A helix that mixes greasy side chains with arginines poses an awkward chemical problem: a binder has to cover the hydrocarbon while leaving the charges either paired or wet. The site in this run, on the carrier domain of the nonribosomal peptide synthase roqA from Penicillium rubens, was such a surface, and the binder was a nanobody. All structures and changes in binding came from computation, and none was measured.

The target sequence: KPTTEQERFVRASFATALSLNEEAIGMDDSFFALGGDSITAMRVLTLCRRRNMAISMQEFLSKNTVTLFCKHVILIQ

The starting nanobody: QVQLQESGGGLVQAGGSLRLSCAASGSISDDAIVGWYRQAPGKQREFVAISNEEESLYAGSVKGRFTISRDNAKNTVYLQMNSLEPEDTAVYYCNVWQGPVDYWGQGTQVTVSA

Co-folded model of the target and the binder:
């Protein structure tokens, strides 16, 4: 279960990009095991950047769960 | 509401080139993901190319031959297609994703003869 605002938003972004209910997305589920690919990954990055959370595509490929994303995201102005 | 209109399709011999254009009726945000997909007869629509502000991704079958680009001043997305092969024959669709909304064009036919 998400415990921070950032975790809630990233989980929602996974859900939007994958067209899944948020409830289907576990905090430690790999984005790619949930059916994600490079196209939907780019969508996650776009949504998160709107909330000033940036991570590179290369970093997201390895940091690909909600928990890992939030540990490695850079907050931008 | 964005409306997309493709143009530039047609008949071309193998080895030739075409440039597809996709004009948008409204502003496309700078962070939108723009893209091209295609559907050959009897097949599922497949990914060709997408791009955002930072990078472009291509299907393996078109990498090195196709280039996606965007002219923000003209609200237009392009697909430059070089070294065309008969297997590239398909209806090509423009796509713009302005999270969470997808916009699609109506498609333009590309036919590559042997």
């Amino acid at each position: 279960k998400p415990t921070t605002e950032q975790e809630r938003f990233v989980r929602a972004s996974f859900a939007t990009a994958l067209s899944l209910n948020e409830e289907a997305i576990g905090m430690d589920d790999s984005f790619f095991a949930l059916g994600g690919d490079s196209i939907t990954a780019m969508r996650v990055l776009t949504l998160c950047r709107r909330r000033n959370m940036a991570i590179s595509m290369q970093e997201f490929l390895s940091k690909n769960t909600v928990t890992l994303f939030c540990k490695h995201v850079i907050l931008i102005q | 509401q964005v409306q997309l209109q493709e143009s530039g399709g047609g008949l071309v011999q193998a080895g030739g080139s075409l440039r597809l254009s996709c004009a948008a009726s409204g502003s496309i945000s700078d962070d939108a993901i723009v893209g091209w997909y295609r559907q050959a007869p009897g097949k599922q629509r497949e990914f060709v190319a997408i791009s955002n502000e930072e990078e472009s991704l291509y299907a393996g079958s078109v990498k090195g031959r196709f280039t996606i680009s965007r002219d923000n001043a003209k609200n237009t997305v392009y697909l430059q297609m070089n070294s065309l092969e008969p297997e590239d024959t398909a209806v090509y669709y423009c796509n713009v994703w302005q999270g969470p909304v997808d916009y699609w064009g109506q498609g333009t036919q590309v036919t590559v003869s042997a």

Residues are numbered sequentially along each chain, without an antibody numbering scheme. In the starting model, the nanobody's I33, F47, I50, N52 and L57 gathered around the target's S38, I39, M42 and R43. Its W97 lay over R43, T46 and L47, while D31, E54 and D102 formed salt bridges with the target's R50, R49 and R43, respectively. Every mutation was in the nanobody, and each step was built on the running best and compared with it.

The L57I variant was predicted to bind as well as the starting design. In CDR2, isoleucine rested against the target's S38 and M42 just as leucine had, suggesting that the branch point of the side chain mattered little. The start remained the running best.

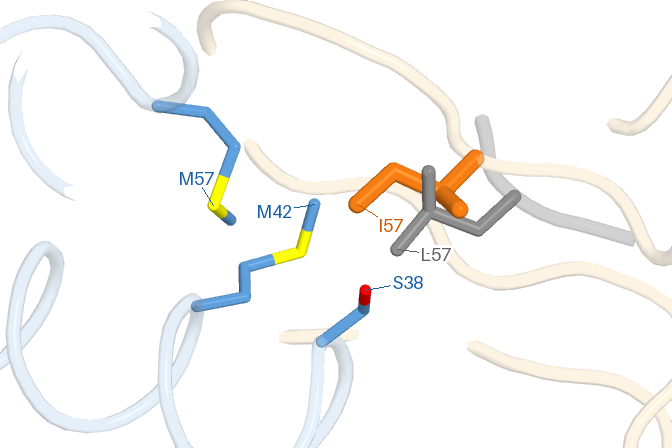
L57I beside target S38, M42 and M57, with the old side chain gray, the new one orange and target residues blue. These views use one predicted model apiece and draw its polar contacts as dashes; the text follows the consensus of the predictions, so the two can differ.

With I33W, the modelled grip on the target was far looser. This CDR1 isoleucine had sat against the target's M42 and R43, and the tryptophan variant could not be placed reliably at all. An indole was probably too large for so central a position.

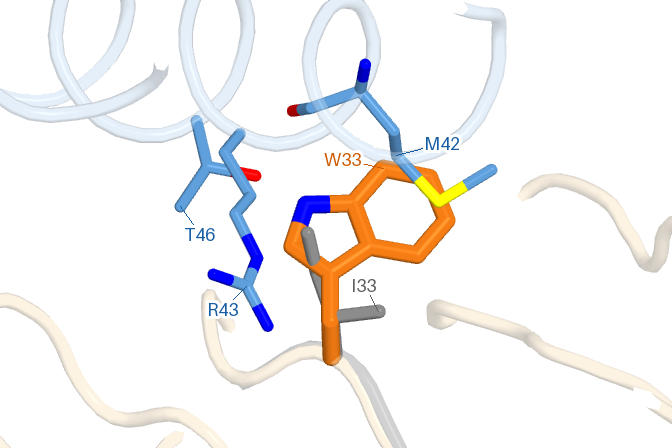
I33W laid onto the earlier design's pose, with target M42, R43 and T46.

L57W was likely a setback. The tryptophan hydrogen-bonded to the target's S38 and reached M57 and L61, but no longer packed on M42. Elsewhere the nanobody's I33, Y37 and E54 gained packing, while its G99 lost a backbone hydrogen bond to target R50. The larger ring seemed to shift the whole fit, and the new contacts did not make up for it.

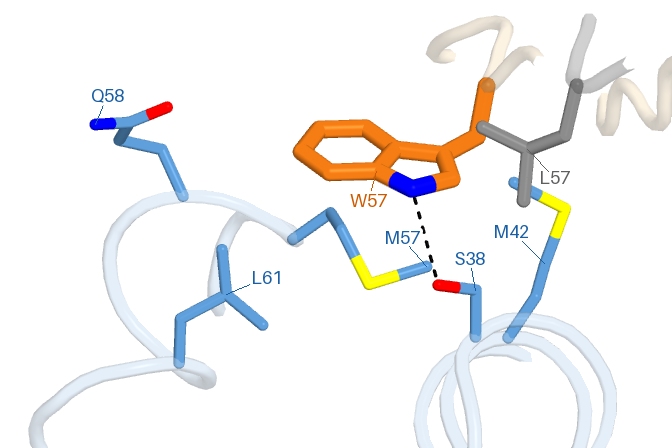
L57W with target S38, M42, M57, Q58 and L61.

E55D was expected to bind about as tightly as the running best. This CDR2 glutamate only grazed the target's M42 and M57, and the shorter aspartate grazed M42 alone, so there was apparently little to lose. It was not carried forward.

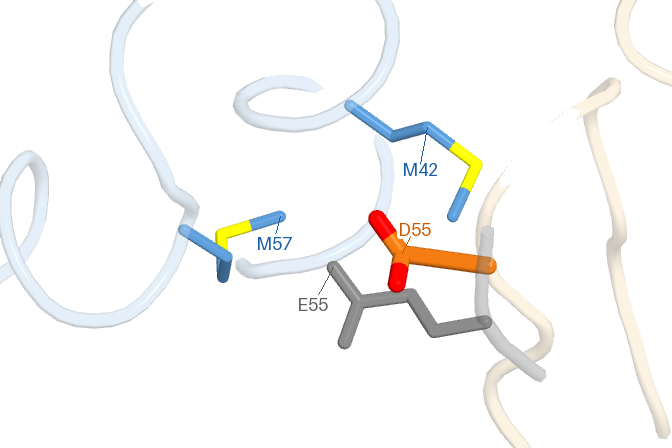
E55D near target M42 and M57.

For N52M/L57S, the predicted hold was much weaker. Both original CDR2 residues had leaned on the target's M42, and without them no dependable pose emerged. Serine removed hydrocarbon while methionine added length in place of an amide; either change could have been responsible.

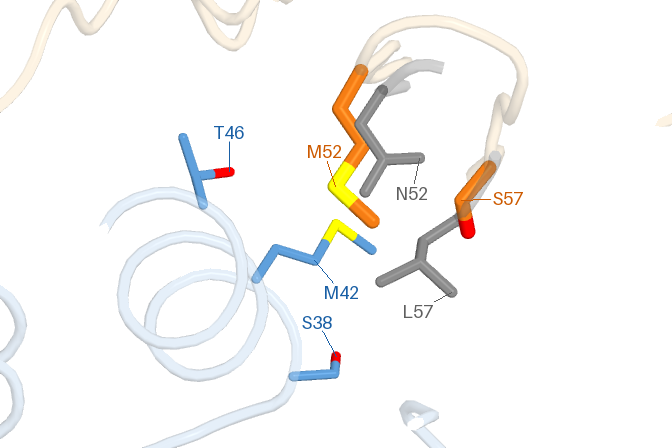
N52M/L57S with target S38, M42 and T46.

E54D/E55A was probably a wash, and was left behind. Aspartate at 54 kept the salt bridge to the target's R49 despite its shorter reach, and alanine at 55 still brushed M42. This edge of CDR2 seemed tolerant of trimming.

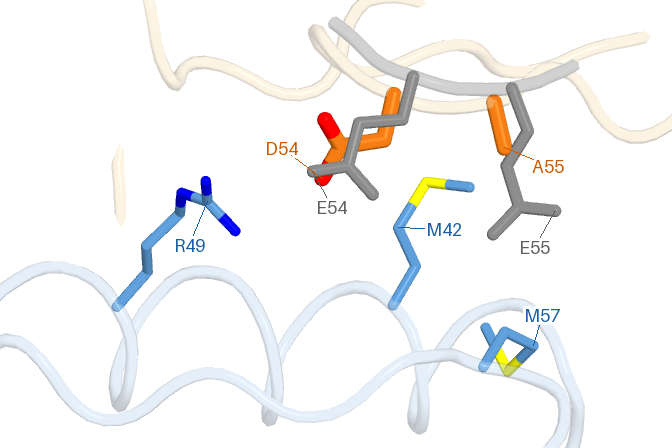
E54D/E55A with target M42, R49 and M57.

The L57W/D102Y variant was computed to bind less tightly than the running best. Tryptophan again traded the target's M42 for M57, L61 and a hydrogen bond to S38. In CDR3, tyrosine replaced the salt bridge to R43 with packing and a hydrogen bond. The nanobody's I33 and N52 picked up target T46 as W97 let go of it, and G99 again lost R50. Since L57W had been unfavorable alone, the tyrosine could not be blamed, though it offered no rescue.

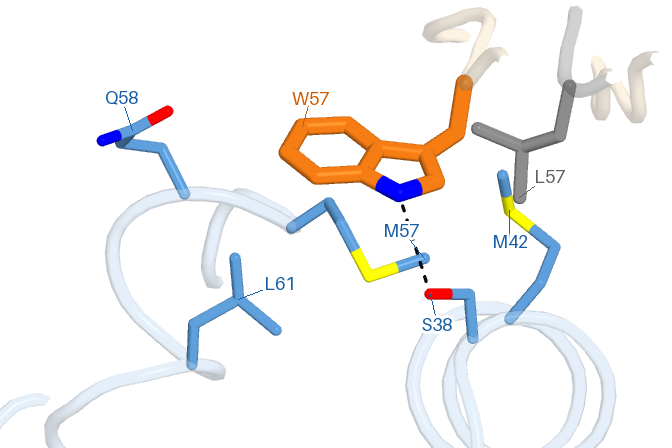
L57W in the double variant, with target S38, M42, M57, Q58 and L61.

L57G loosened the predicted grip drastically and left no convincing pose. Glycine removed the side chain that had covered the target's S38 and M42, and would also have made the backbone more flexible. The result suggested that losing leucine could by itself explain the earlier N52M/L57S outcome.

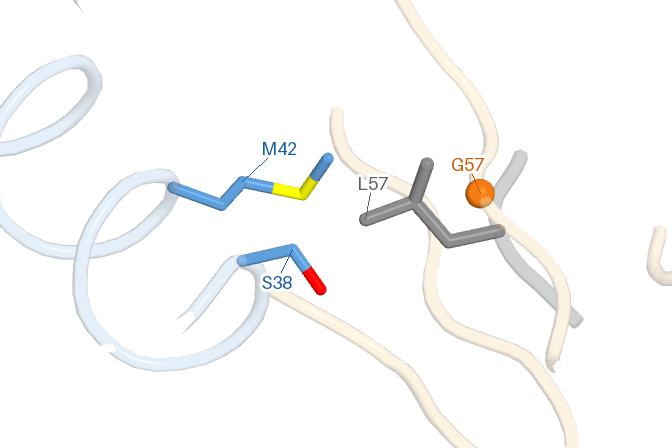
L57G with target S38 and M42.

N95G/D102G was likely a severe setback. In CDR3, N95 had only skimmed the target's R43, whereas D102 had paired with its charge, and the double variant had no trustworthy placement. Lost contact with the arginine and a floppier loop were both plausible causes, which this step could not separate.

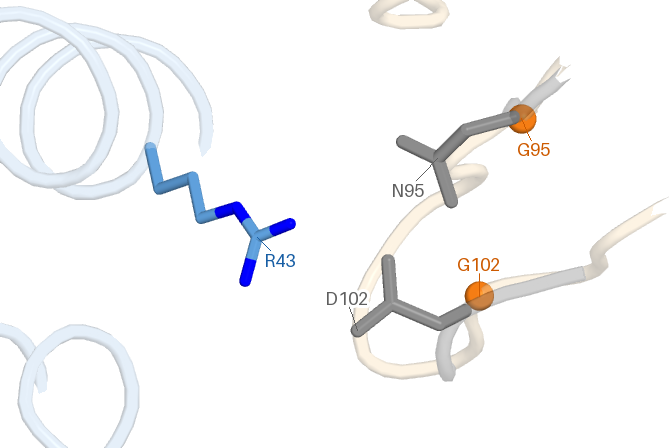
N95G/D102G laid onto the earlier design's pose, with target R43.

D102T was predicted to bind as well as the running best. Threonine made no lasting contact with the target, so the R43 salt bridge appeared dispensable, and its loss alone was unlikely to explain the double-glycine result. Other contacts rearranged: the nanobody's D31 packed on R50, I33 and N52 engaged T46, and W97 and G99 lost T46 and R50, respectively. D102 stayed.

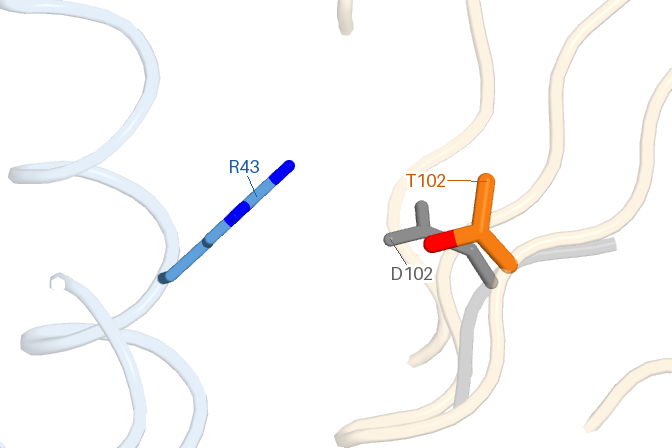
D102T with target R43.

The modelled grip of S51M/W97D was far looser, and no credible complex formed. S51 in CDR2 had scarcely met the target's M42, but W97 in CDR3 had spread across R43, T46 and L47. Swapping that broad ring for a small carboxylate was the more obvious suspect, even with an arginine nearby, although neither mutation was tested alone.

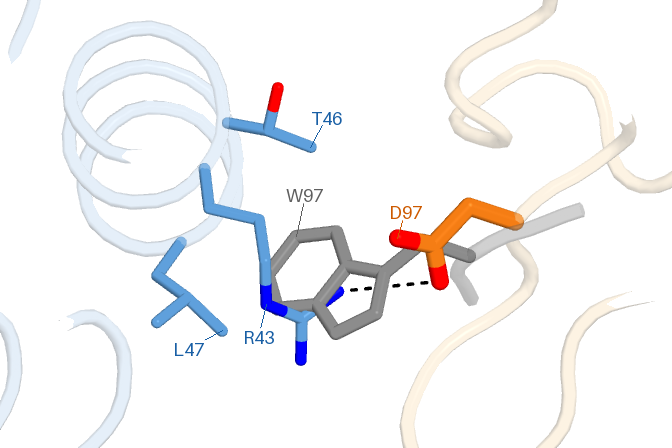
W97D with target R43, T46 and L47.

I33V/L57R was likely a step backward. Valine kept the target's M42 and R43 and added T46, while arginine kept M42 but exchanged S38 for M57. Gains by the nanobody's D31, Y37 and N52 came with the loss of W97's contact with T46 and G99's bond to R50. A long, charged side chain beside the target's methionines seemed the likelier liability, but the pair left that open.

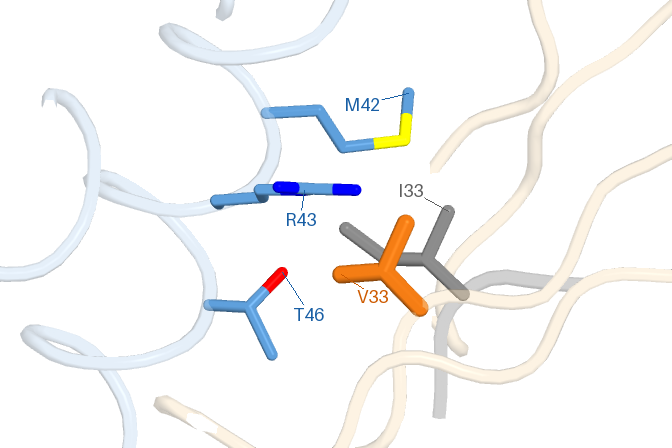
I33V with target M42, R43 and T46.

The D31Y/Q98I variant was expected to bind more tightly, and became the running best. In CDR1, D31 had touched the target's T46 and formed a salt bridge with R50; tyrosine instead lay against both R49 and R50. An aromatic ring can stack on arginine without the desolvation cost of an ion pair, which may have helped. At 98 in CDR3, isoleucine only grazed R50, as glutamine had. The nanobody's I33 also took over packing on T46 from W97, and N52 hydrogen-bonded to it. The contacts pointed toward the tyrosine, but the credit belonged to the pair.

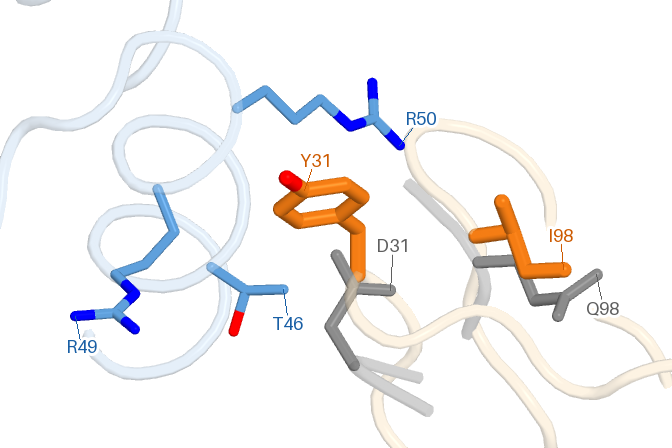
D31Y/Q98I with target T46, R49 and R50.

With P100Q, the computed grip was no tighter or looser than before. Glutamine in CDR3 settled against the target's T16, which proline had barely reached, and the nanobody's L57 picked up target M57. These peripheral additions apparently counted for little, and proline was retained.

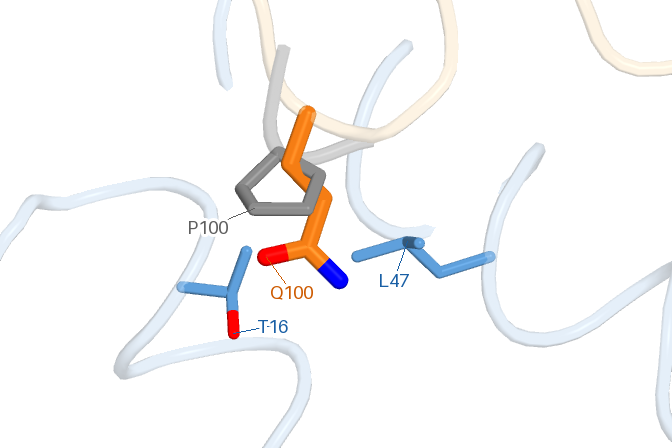
P100Q with target T16 and L47.

E54W/L57I was likely an improvement, and both mutations were carried forward. Tryptophan gave up the salt bridge to the target's R49 and packed against that arginine instead, while isoleucine preserved the contacts with S38 and M42. Because L57I alone had been neutral, albeit in the starting background, the tryptophan was the more probable source of the gain. Once again an aromatic had replaced an acid facing arginine.

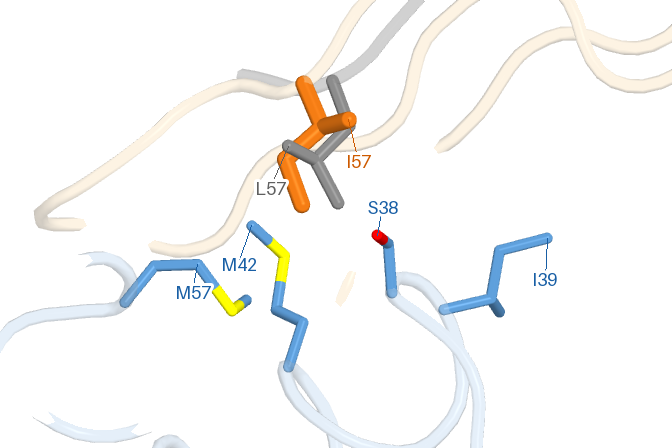
L57I in the double variant, with target S38, I39, M42 and M57.

E53L was predicted to bind more tightly still, and became the running best. Neither glutamate nor leucine at this CDR2 position made steady contact with the target, so the contacts did not explain the gain. An effect on the loop's conformation was conceivable.

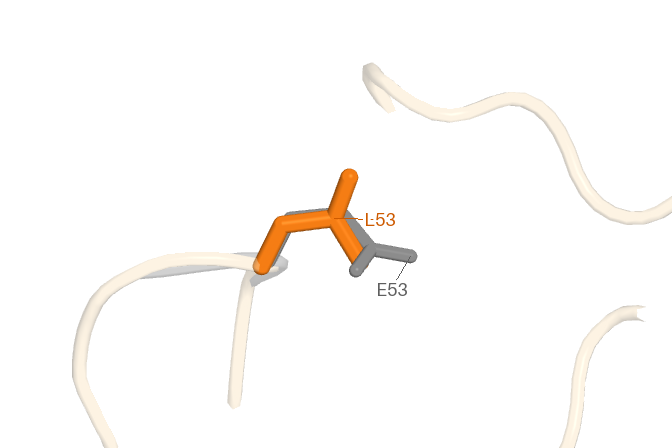
E53L, with no target residue close enough to be drawn.

I33V/E55Y left the modelled grip essentially unchanged and was not adopted. Valine matched isoleucine's contacts with the target's M42, R43 and T46. By now the nanobody's E55 lay against target S56 and M57 and hydrogen-bonded to the M57 backbone; tyrosine instead packed on M42 and bonded to the backbone of target I55. The nanobody's W97 also reached T16. It looked like an even exchange, and the tolerance of valine here pointed further toward arginine as the trouble in I33V/L57R.

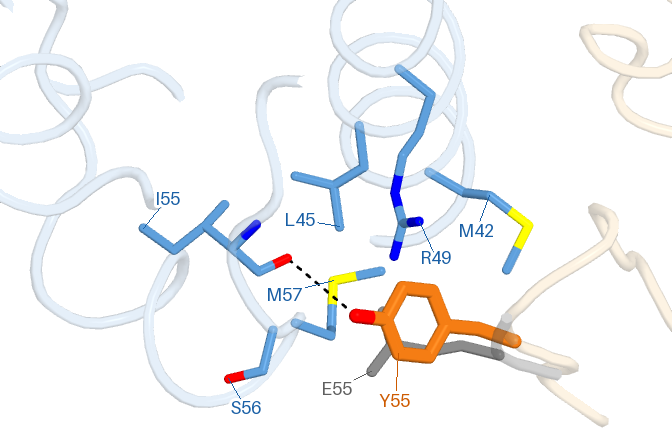
E55Y with target M42, L45, R49, I55, S56 and M57.

N52Q was likely a large setback. Glutamine packed on the target's M42 and hydrogen-bonded to T46 just as asparagine had, so the contacts gave no explanation. The extra methylene may have strained a snug site, which would also fit the result for the methionine-containing pair.

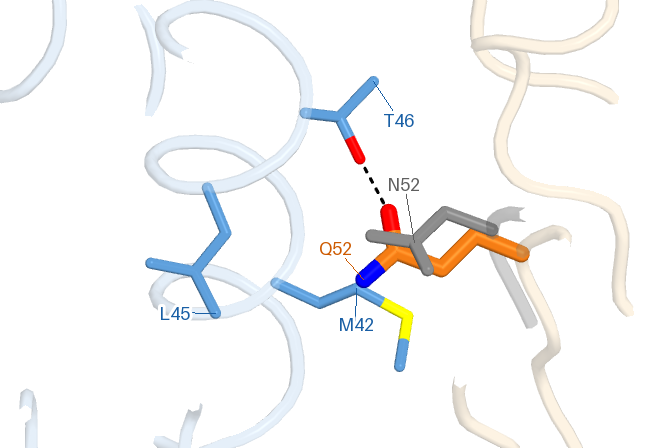
N52Q with target M42, L45 and T46.

The best design overall was therefore D31Y/E53L/E54W/L57I/Q98I, which had a confidently modelled interface and was predicted to bind far better than the start.

Its sequence: QVQLQESGGGLVQAGGSLRLSCAASGSISDYAIVGWYRQAPGKQREFVAISNLWESIYAGSVKGRFTISRDNAKNTVYLQMNSLEPEDTAVYYCNVWIGPVDYWGQGTQVTVSA

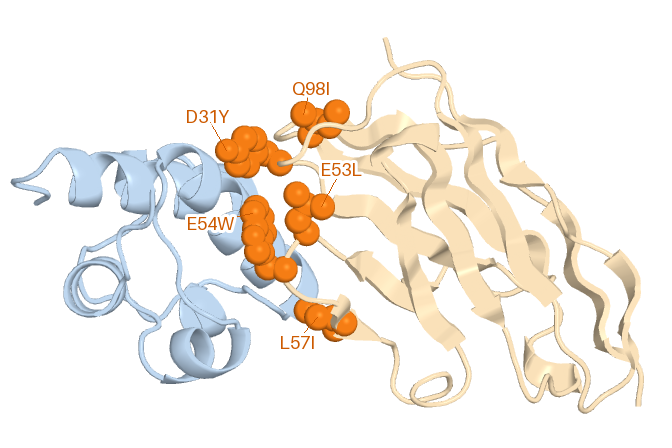
The whole final complex, with the target pale blue, the binder pale orange and the side chains that differ from the start as orange spheres.

The predictions favored a closely fitted, mostly aliphatic core around the target's I39 and M42. On the nanobody, that meant isoleucine or valine at 33, leucine or isoleucine at 57, and the short amide of N52 bonding to target T46. F47 and I50 completed this core but were never varied, and W97, covering target R43 and L47, appeared worth keeping. At the rim, the favored designs set aromatics at 31 and 54 against the target's R49 and R50 in place of salt bridges, and carried L53 and I98, whose roles remained unclear. Positions 55, 100 and 102 were more forgiving. The changes to avoid were tryptophan at 33 or 57, a tiny or probably a charged residue at 57, a longer side chain at 52, and the pairs that put aspartate at 97 or glycines at 95 and 102.